Substitutions in an antibody against an excisionase family DNA-binding protein

The target is an excisionase family DNA-binding protein from Hyphomicrobiales: MIQPRETVDVAAAPVLLHPIPNAAKILGVGRSTLYSLLDEGKLRSVYIGRRRLVPDAELKAFLARLSA

The starting antibody Fv, with heavy (H:) and light (L:) chains each numbered sequentially, is: VH: QVQLVQSGAEVKKPGSSVKVSCRASGGTLSGSIVSWVRQAPGQGLEWMGGIHTTVDFPHYAQKFQGRVTITADASTSTAYMELSSLRSEDTAVYYCARQVYELDDEDPGRDILKFYWGQGTLVTVSS VL: AIRMTQSPSSVSASVGDRVTITCRASQSISTDLAWYQQKPGKAPKLLIYSASNLDSGVPSRFSGSGSGTDFTLTISSLQPEDFATYYCQQLYSLDRTFGPGTKVDIK

The predicted pose of the binder on its target:
């Protein structure tokens, strides 16, 4: 007799780290604006190897800072 | 391809609130930025705010901070704008707009930013 | 917020005229500038994106130029359907400010 297996609904996993072009798309600014934000320290990034990435949480925090 | 269809015209009394809907047809709002722009009779275009749907986070113009609430519902591909404490000067056509962002492969330093508009919703605030 | 201005506020012109509209930003916005046409009772229609690129289906008599702070929309030979109000918009910052508009009227 086959016992039914419990199914778990799997929500789509959020993207935790965004490449620079994707971060710009999410914020809705050109990449030149995004680099200015990074250079001025207004938006934080991390490196994994040589790849520069913007955390998803940082995008939310940045938008929250603008709305405050 | 993706078209924005807004809710119908509304007549409101001063002090009340209005909530305008903006539904994507022929696609989804997922990954888009939806902006709200209003235009009072005989006046120019005024950006009110928008919602960054990928992170589900709104951003408001300073003038409307505290009176406007912008939300999105991914399951129905619909964005909403609610304006509270209405006054006669809030009489306007309210537009939603979807922002398109595209990378320029021939010039990687140049990005493409466009607005495509819904049909508008007239909100009349009268005593 | 980035302030946008337009000149002239209005112009009276005849069919066939060359019309030039300028838009100025209070700070550099690179080429993140759009132009819209709006007719009474209608939503704005995108004409030019990224300062100089025609949107799909826009007649070639429309052209845009500029970068930084000074931008121009030109209609090389005005047609009857071009009588409308024209707006510029900056998309450089998250506050997407518009110019006050330029009304193009029949002479």
């Amino acid at each position: 007799m086959i016992q039914p297996r419990e199914t778990v609904d799997v929500a789509a996993a959020p993207v935790l780290l965004h490449p620079i072009p994707n971060a710009a798309k999410i914020l809705g600014v050109g990449r030149s604006t995004l680099y200015s934000l990074l250079d001025e320290g207004k938006l934080r990034s991390v490196y994994i190897g040589r790849r520069r990435l913007v955390p998803d949480a940082e995008l939310k925090a940045f938008l929250a800072r603008l709305s405050a | 391809q993706v078209q924005l269809v807004q809710s119908g015209a509304e007549v409101k009394k001063p002090g009340s609130s209005v909530k305008v809907s903006c539904r994507a047809s022929g696609g989804t709002l997922s990954g888009s930025i939806v902006s709200w722009v209003r235009q009072a009779p005989g006046q120019g275009l005024e950006w009110m705010g928008g919602i960054h749907t990928t992170v589900d986070f709104p951003h408001y113009a300073q003038k409307f901070q505290g009176r406007v609430t912008i939300t999105a519902d991914a399951s129905t591909s619909t964005a909403y704008m609610e304006l509270s404490s209405l006054r006669s000067e809030d009489t306007a056509v309210y537009y939603c707009a979807r922002q398109v962002y595209e990378l320029d492969d021939e010039d990687p330093g140049r990005d493409i930013l466009k607005f495509y508009w819904g049909q508008g919703t007239l909100v009349t605030v009268s005593s | 917020a980035i302030r946008m201005t337009q000149s002239p506020s209005s112009v009276s012109a005849s069919v066939g005229d060359r019309v030039t509209i300028t838009c100025r930003a209070s700070q550099s916005i690179s080429t993140d500038l759009a132009w819209y046409q709006q007719k009474p009772g209608k939503a704005p229609k995108l004409l030019i994106y990224s300062a100089s690129n025609l949107d799909s289906g826009v007649p070639s008599r429309f052209s845009g130029s500029g970068s930084g702070t000074d931008f121009t929309l030109t209609i090389s030979s005005l047609q009857p359907e071009d009588f409308a109000t024209y707006y510029c918009q900056q998309l450089y910052s998250l506050d997407r400010t518009f110019g006050p508009g330029t009304k193009v009227d029949i002479k």

All structures and changes in binding described here come from computation, not experiment.

What does H:D111E do to the starting design? The variant is predicted to bind worse. In CDR-H3, H:Asp111 lies against target Arg31, forming a salt bridge with it and a hydrogen bond to its backbone. Glutamate keeps the charge but adds a methylene, which may disturb that fit. The variant cannot be placed reliably on the target, so this remains a guess.

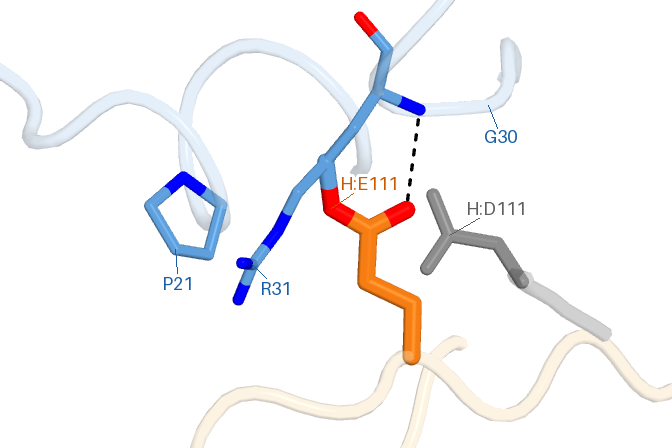
H:D111E near target Pro21, Gly30 and Arg31, with the old side chain in gray, the new one in orange and target residues in blue. Dashes in these pictures mark polar contacts in a single prediction; only those that persist from model to model count as bonds in the text.

How do H:F57M and L:L94H fare together? The modelled interaction gets weaker. H:Phe57 in CDR-H2 rests on Leu63 and Ala64 of a target helix, while L:Leu94 in CDR-L3 meets target Val29 and Leu66. A flexible methionine and a polar histidine may suit these greasy surfaces less well, but the new arrangement is uncertain and neither substitution can be singled out.

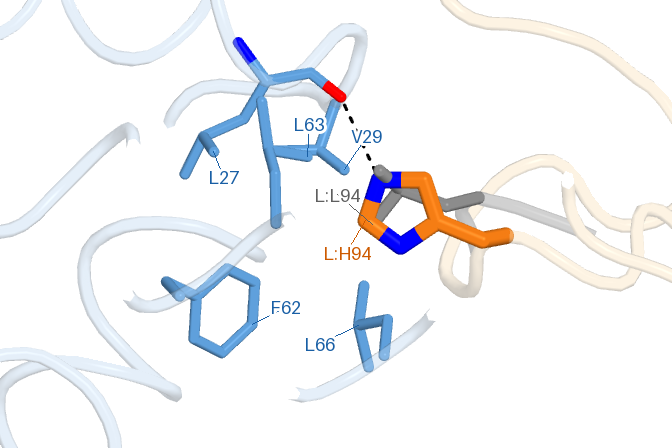
L:L94H with target Leu27, Val29, Phe62, Leu63 and Leu66.

What about H:H59N? The calculation disfavors it. H:Hi​s59, in CDR-H2, leans on target Leu66. Asparagine is smaller and has no ring to lay against a leucine, a plausible cost, though the model does not settle on a binding mode.

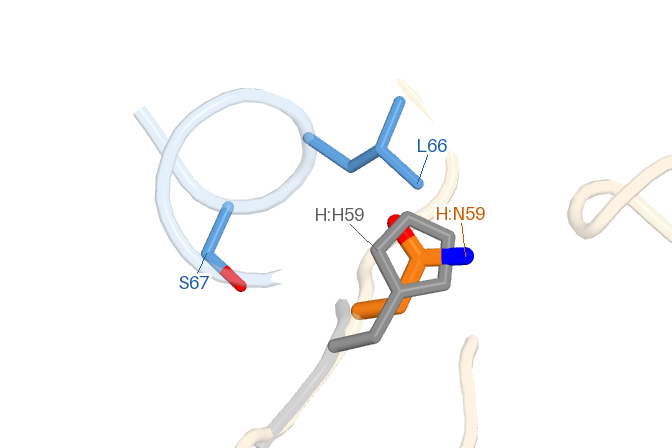
H:H59N beside target Leu66 and Ser67.

Does H:R110Y change anything? It is predicted to be neutral. Neither arginine nor tyrosine makes lasting contact with the target from this CDR-H3 position, which probably explains why trading a charge for a ring matters so little. The starting design remains the current lead.

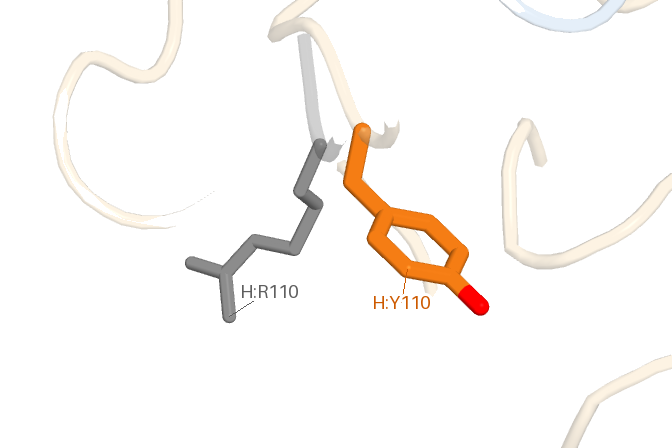
H:R110Y, with no target residue near enough to be drawn.

What happens with H:I33Y and H:V55W? The pair is predicted to be deleterious. H:Ile33 in CDR-H1 only grazes target residues Lys25 through Gly28, and H:Val55 in CDR-H2 nestles against target Ile26 and Lys60. Either large ring could crowd the interface, but with no dependable model of the complex, the cause stays open.

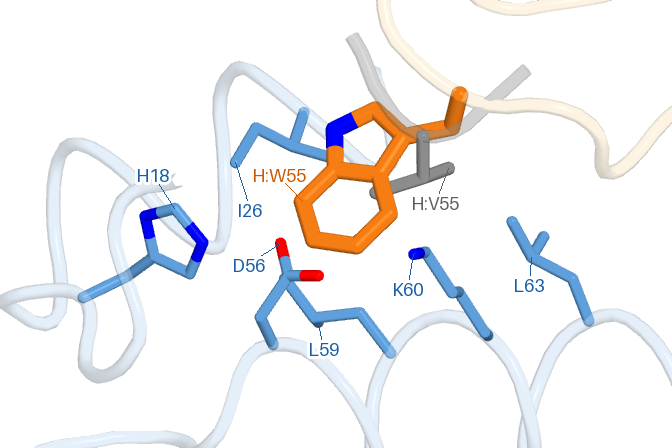
H:V55W, laid onto the earlier design's pose, among target Ile26, Asp56, Leu59, Lys60 and Leu63.

And H:F57N with L:Y92V? Predicted binding weakens. The substitutions remove the ring that covers target Leu63 and Ala64, along with the CDR-L3 ring that touches target Thr33. Smaller side chains would likely bury less surface at both sites, although this variant's position on the target is unresolved.

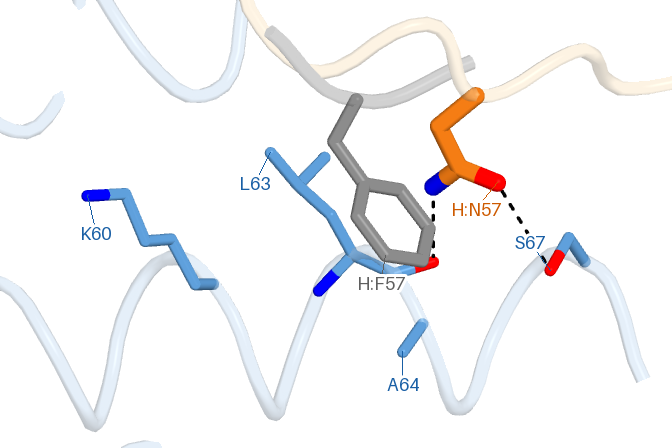
H:F57N near target Lys60, Leu63, Ala64 and Ser67.

What comes of combining H:G31Y with H:D111E? The modelled interaction gets stronger, and this variant becomes the current lead. H:Gly31 in CDR-H1 merely brushes target Lys25, whereas tyrosine lies across Asn22, Lys25 and Ile26 on that helix. H:Glu111 keeps the packing and backbone hydrogen bond to target Arg31, but not the salt bridge. Since H:D111E was disfavored alone, the tyrosine is the likelier source of the gain.

Other contacts shift too. H:Phe57 reaches target Ser67, L:Leu94 picks up target Leu63, and H:Tyr101 trades target Ala24 for Gly30. H:His59 leaves target Leu66, and H:Gln99 loses its hydrogen bond to the backbone of target Gly28.

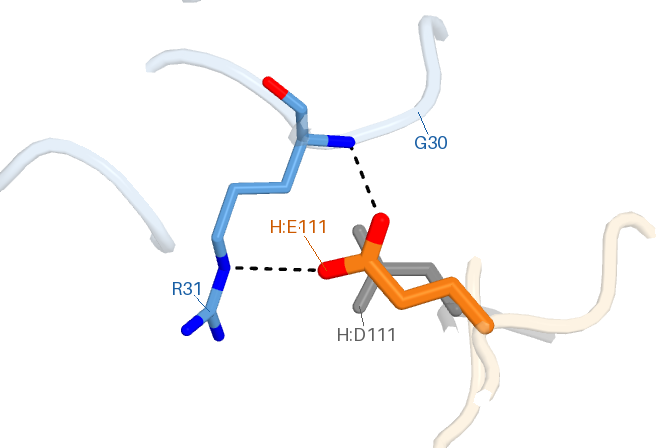
H:D111E beside target Gly30 and Arg31.

How does the current lead respond to H:F57L and L:R96K? It is predicted to bind far worse. H:Phe57 now spans target Leu63, Ala64 and Ser67, while L:Arg96 in CDR-L3 only skims target Leu27 and Gly28. Leucine stays hydrophobic and lysine stays positive, so shape may matter beyond chemical class. No trustworthy complex emerges to show which change is responsible.

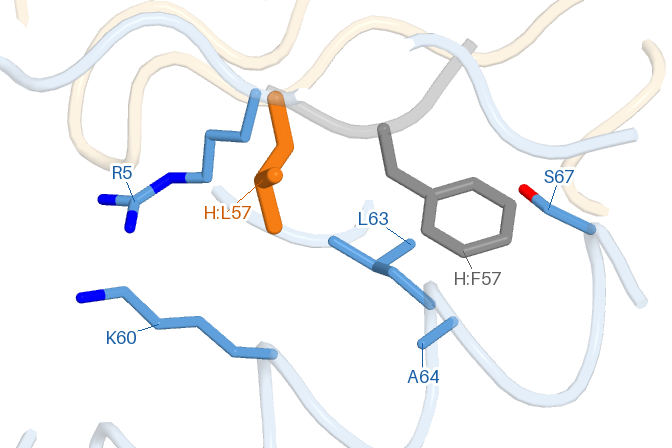
H:F57L with target Arg5, Lys60, Leu63, Ala64 and Ser67.

What is the effect of H:L103Y plus L:D32E? The calculation strongly favors the pair, and both carry forward into the current lead. H:Leu103 in CDR-H3 touched target Pro21 and Arg31 at the start but had since lost steady contact. Tyrosine reaches both, and aromatic rings generally sit well against proline and arginine. In CDR-L1, L:Glu32 just reaches target Thr33, where aspartate made no consistent contact. Meanwhile H:Phe57 lets go of target Ser67, and L:Leu94 of target Leu63. The tyrosine offers the more obvious explanation, but neither substitution is tested alone.

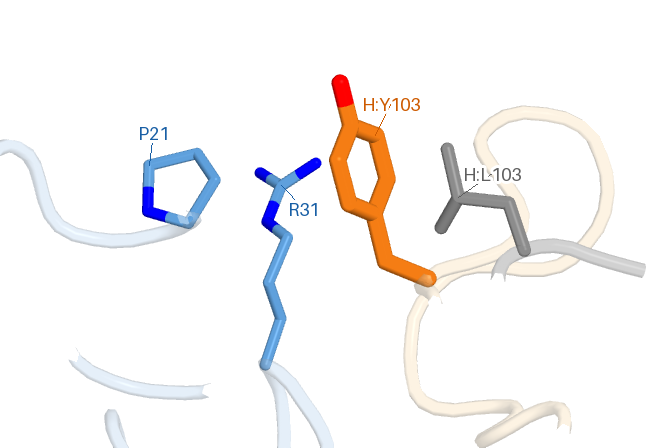
H:L103Y against target Pro21 and Arg31, with the old binder laid onto the new pose.

How do L:E32K and L:L94A compare? This variant is predicted to bind worse. Lysine turns the light touch on target Thr33 into a hydrogen bond, but alanine gives up the leucine's packing against target Leu66 and Ser67. The lost packing may outweigh an added polar contact, though the charge reversal could also contribute.

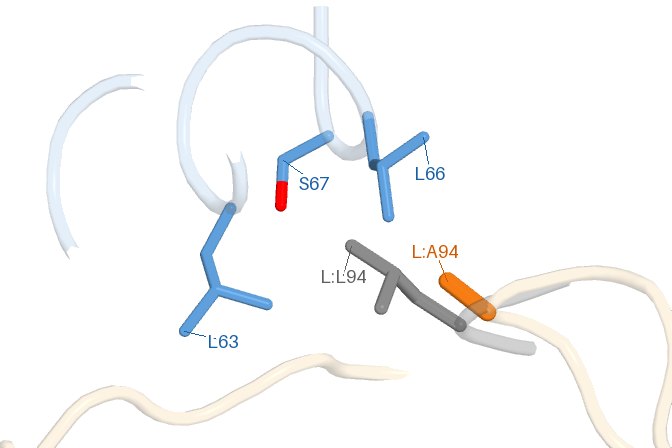
L:L94A near target Leu63, Leu66 and Ser67.

What does H:Y31A do on its own? The modelled interaction gets much weaker, and the antibody no longer has a well-defined position on the target. A methyl group cannot span target Asn22, Lys25 and Ile26 as the ring does. Because nothing else changes, this is the most direct evidence that H:Tyr31 matters.

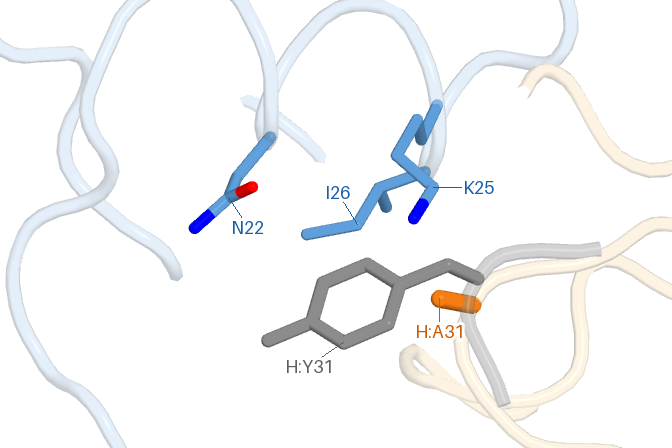
H:Y31A facing target Asn22, Lys25 and Ile26.

What about H:Y31K alongside H:G109S? The combination is predicted to be strongly deleterious. Lysine has length but no flat face, and it would bring a positive charge near target Lys25. H:Gly109 has no stable target contact, though serine could alter the shape of CDR-H3. The complex is too uncertain to inspect, but losing the ring fits the alanine result.

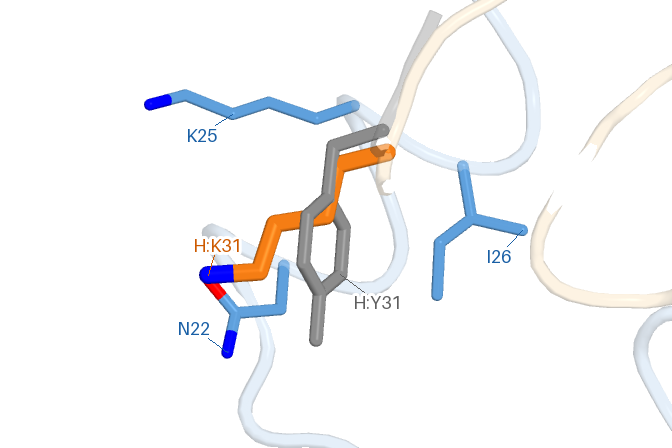
H:Y31K by target Asn22, Lys25 and Ile26.

Where does H:F57W lead? To a variant predicted to bind far worse. Tryptophan sits on the same target residues as phenylalanine, Leu63 and Ala64, so the contacts do not explain the drop. Every variant that replaces H:Phe57 has been disfavored, suggesting a preference for its particular shape.

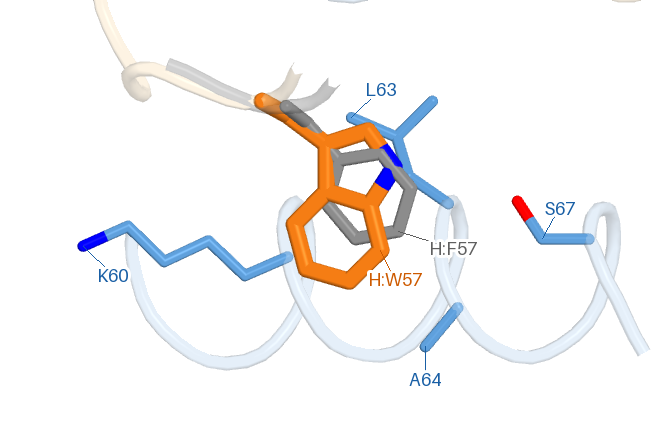
H:F57W next to target Lys60, Leu63, Ala64 and Ser67.

How do H:Y31D and H:I33Y perform? The calculation strongly disfavors them and gives no reliable geometry. Aspartate could in principle pair with target Lys25, but it sacrifices the ring's broad contact. H:Ile33 now rests on target Gly28, where tyrosine may be too bulky. Small, positive and negative replacements for H:Tyr31 all appear in much poorer variants, pointing to lost packing as the shared problem.

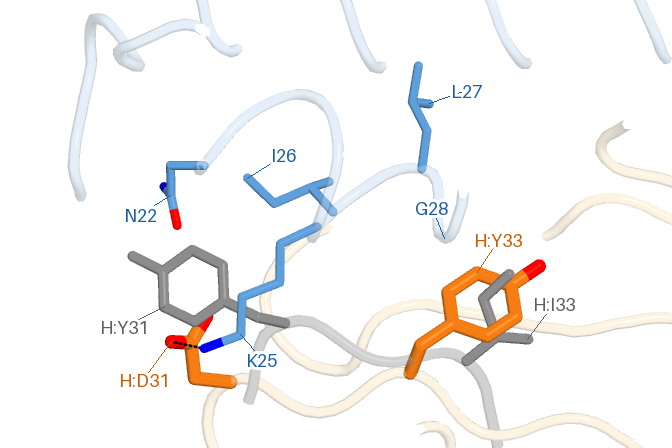
H:Y31D and H:I33Y with target Asn22, Lys25, Ile26, Leu27 and Gly28.

What does H:H52Y bring? It is predicted to be beneficial and joins the current lead. H:His52 in CDR-H2 contacts target Leu27 and Leu63 and hydrogen bonds to the Leu27 backbone. Tyrosine drops that bond but stays on both leucines. Its larger, more hydrophobic ring presumably covers them well enough to repay the loss.

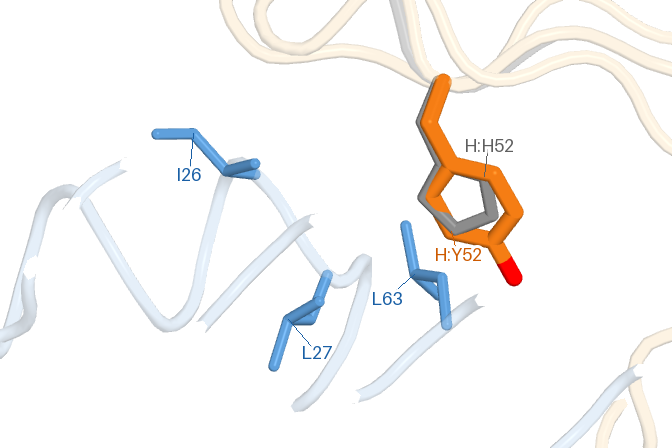
H:H52Y against target Ile26, Leu27 and Leu63.

This last variant is the best overall. It carries H:G31Y, H:H52Y, H:L103Y, H:D111E and L:D32E, has a confidently modelled interface, and is predicted to bind far better than the start.

Its sequence is: VH: QVQLVQSGAEVKKPGSSVKVSCRASGGTLSYSIVSWVRQAPGQGLEWMGGIYTTVDFPHYAQKFQGRVTITADASTSTAYMELSSLRSEDTAVYYCARQVYEYDDEDPGREILKFYWGQGTLVTVSS VL: AIRMTQSPSSVSASVGDRVTITCRASQSISTELAWYQQKPGKAPKLLIYSASNLDSGVPSRFSGSGSGTDFTLTISSLQPEDFATYYCQQLYSLDRTFGPGTKVDIK

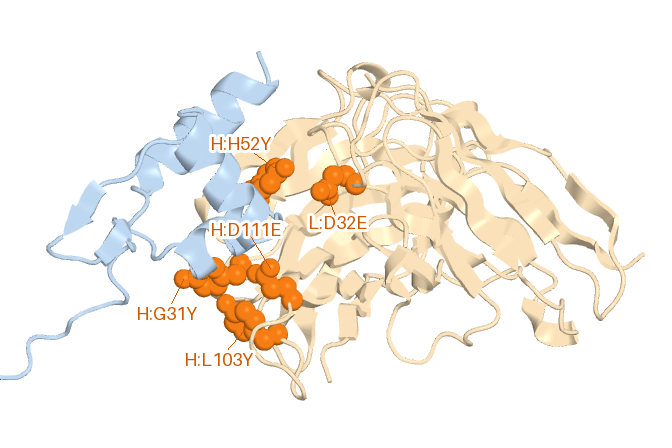
The final complex, with the target in pale blue, the binder in pale orange and side chains that differ from the start as orange spheres.

Against this target, the predictions favor aromatic rings on the helical surfaces: H:Tyr31 across target Asn22, Lys25 and Ile26, H:Tyr52 on target Leu27 and Leu63, and H:Phe57 on target Leu63 and Ala64. Smaller side chains complete the packing, with H:Thr54 and H:Val55 at target Ile26, H:His59 at target Ser67, and L:Leu94 at target Leu66 and Ser67.

CDR-H3 holds the target's loop and the arginine after it. H:Tyr101 covers target Gly28 through Gly30, and H:Gln99 again hydrogen bonds to the Gly28 backbone. Target Arg31 is met by the H:Tyr103 ring, a hydrogen bond from the H:Gly109 backbone, and H:Glu111, which forms a salt bridge in the final model. An acid suits that spot, though nothing shows glutamate to be better than aspartate.

The calculations argue against small or charged replacements for H:Tyr31, tryptophan for H:Phe57, and asparagine for H:His59. More tentatively, since these changes came in pairs, they discourage other replacements for H:Phe57 or L:Leu94, and bulky rings in place of H:Ile33 or H:Val55. Adding a ring is favored where it can lie against the target and has room to fit.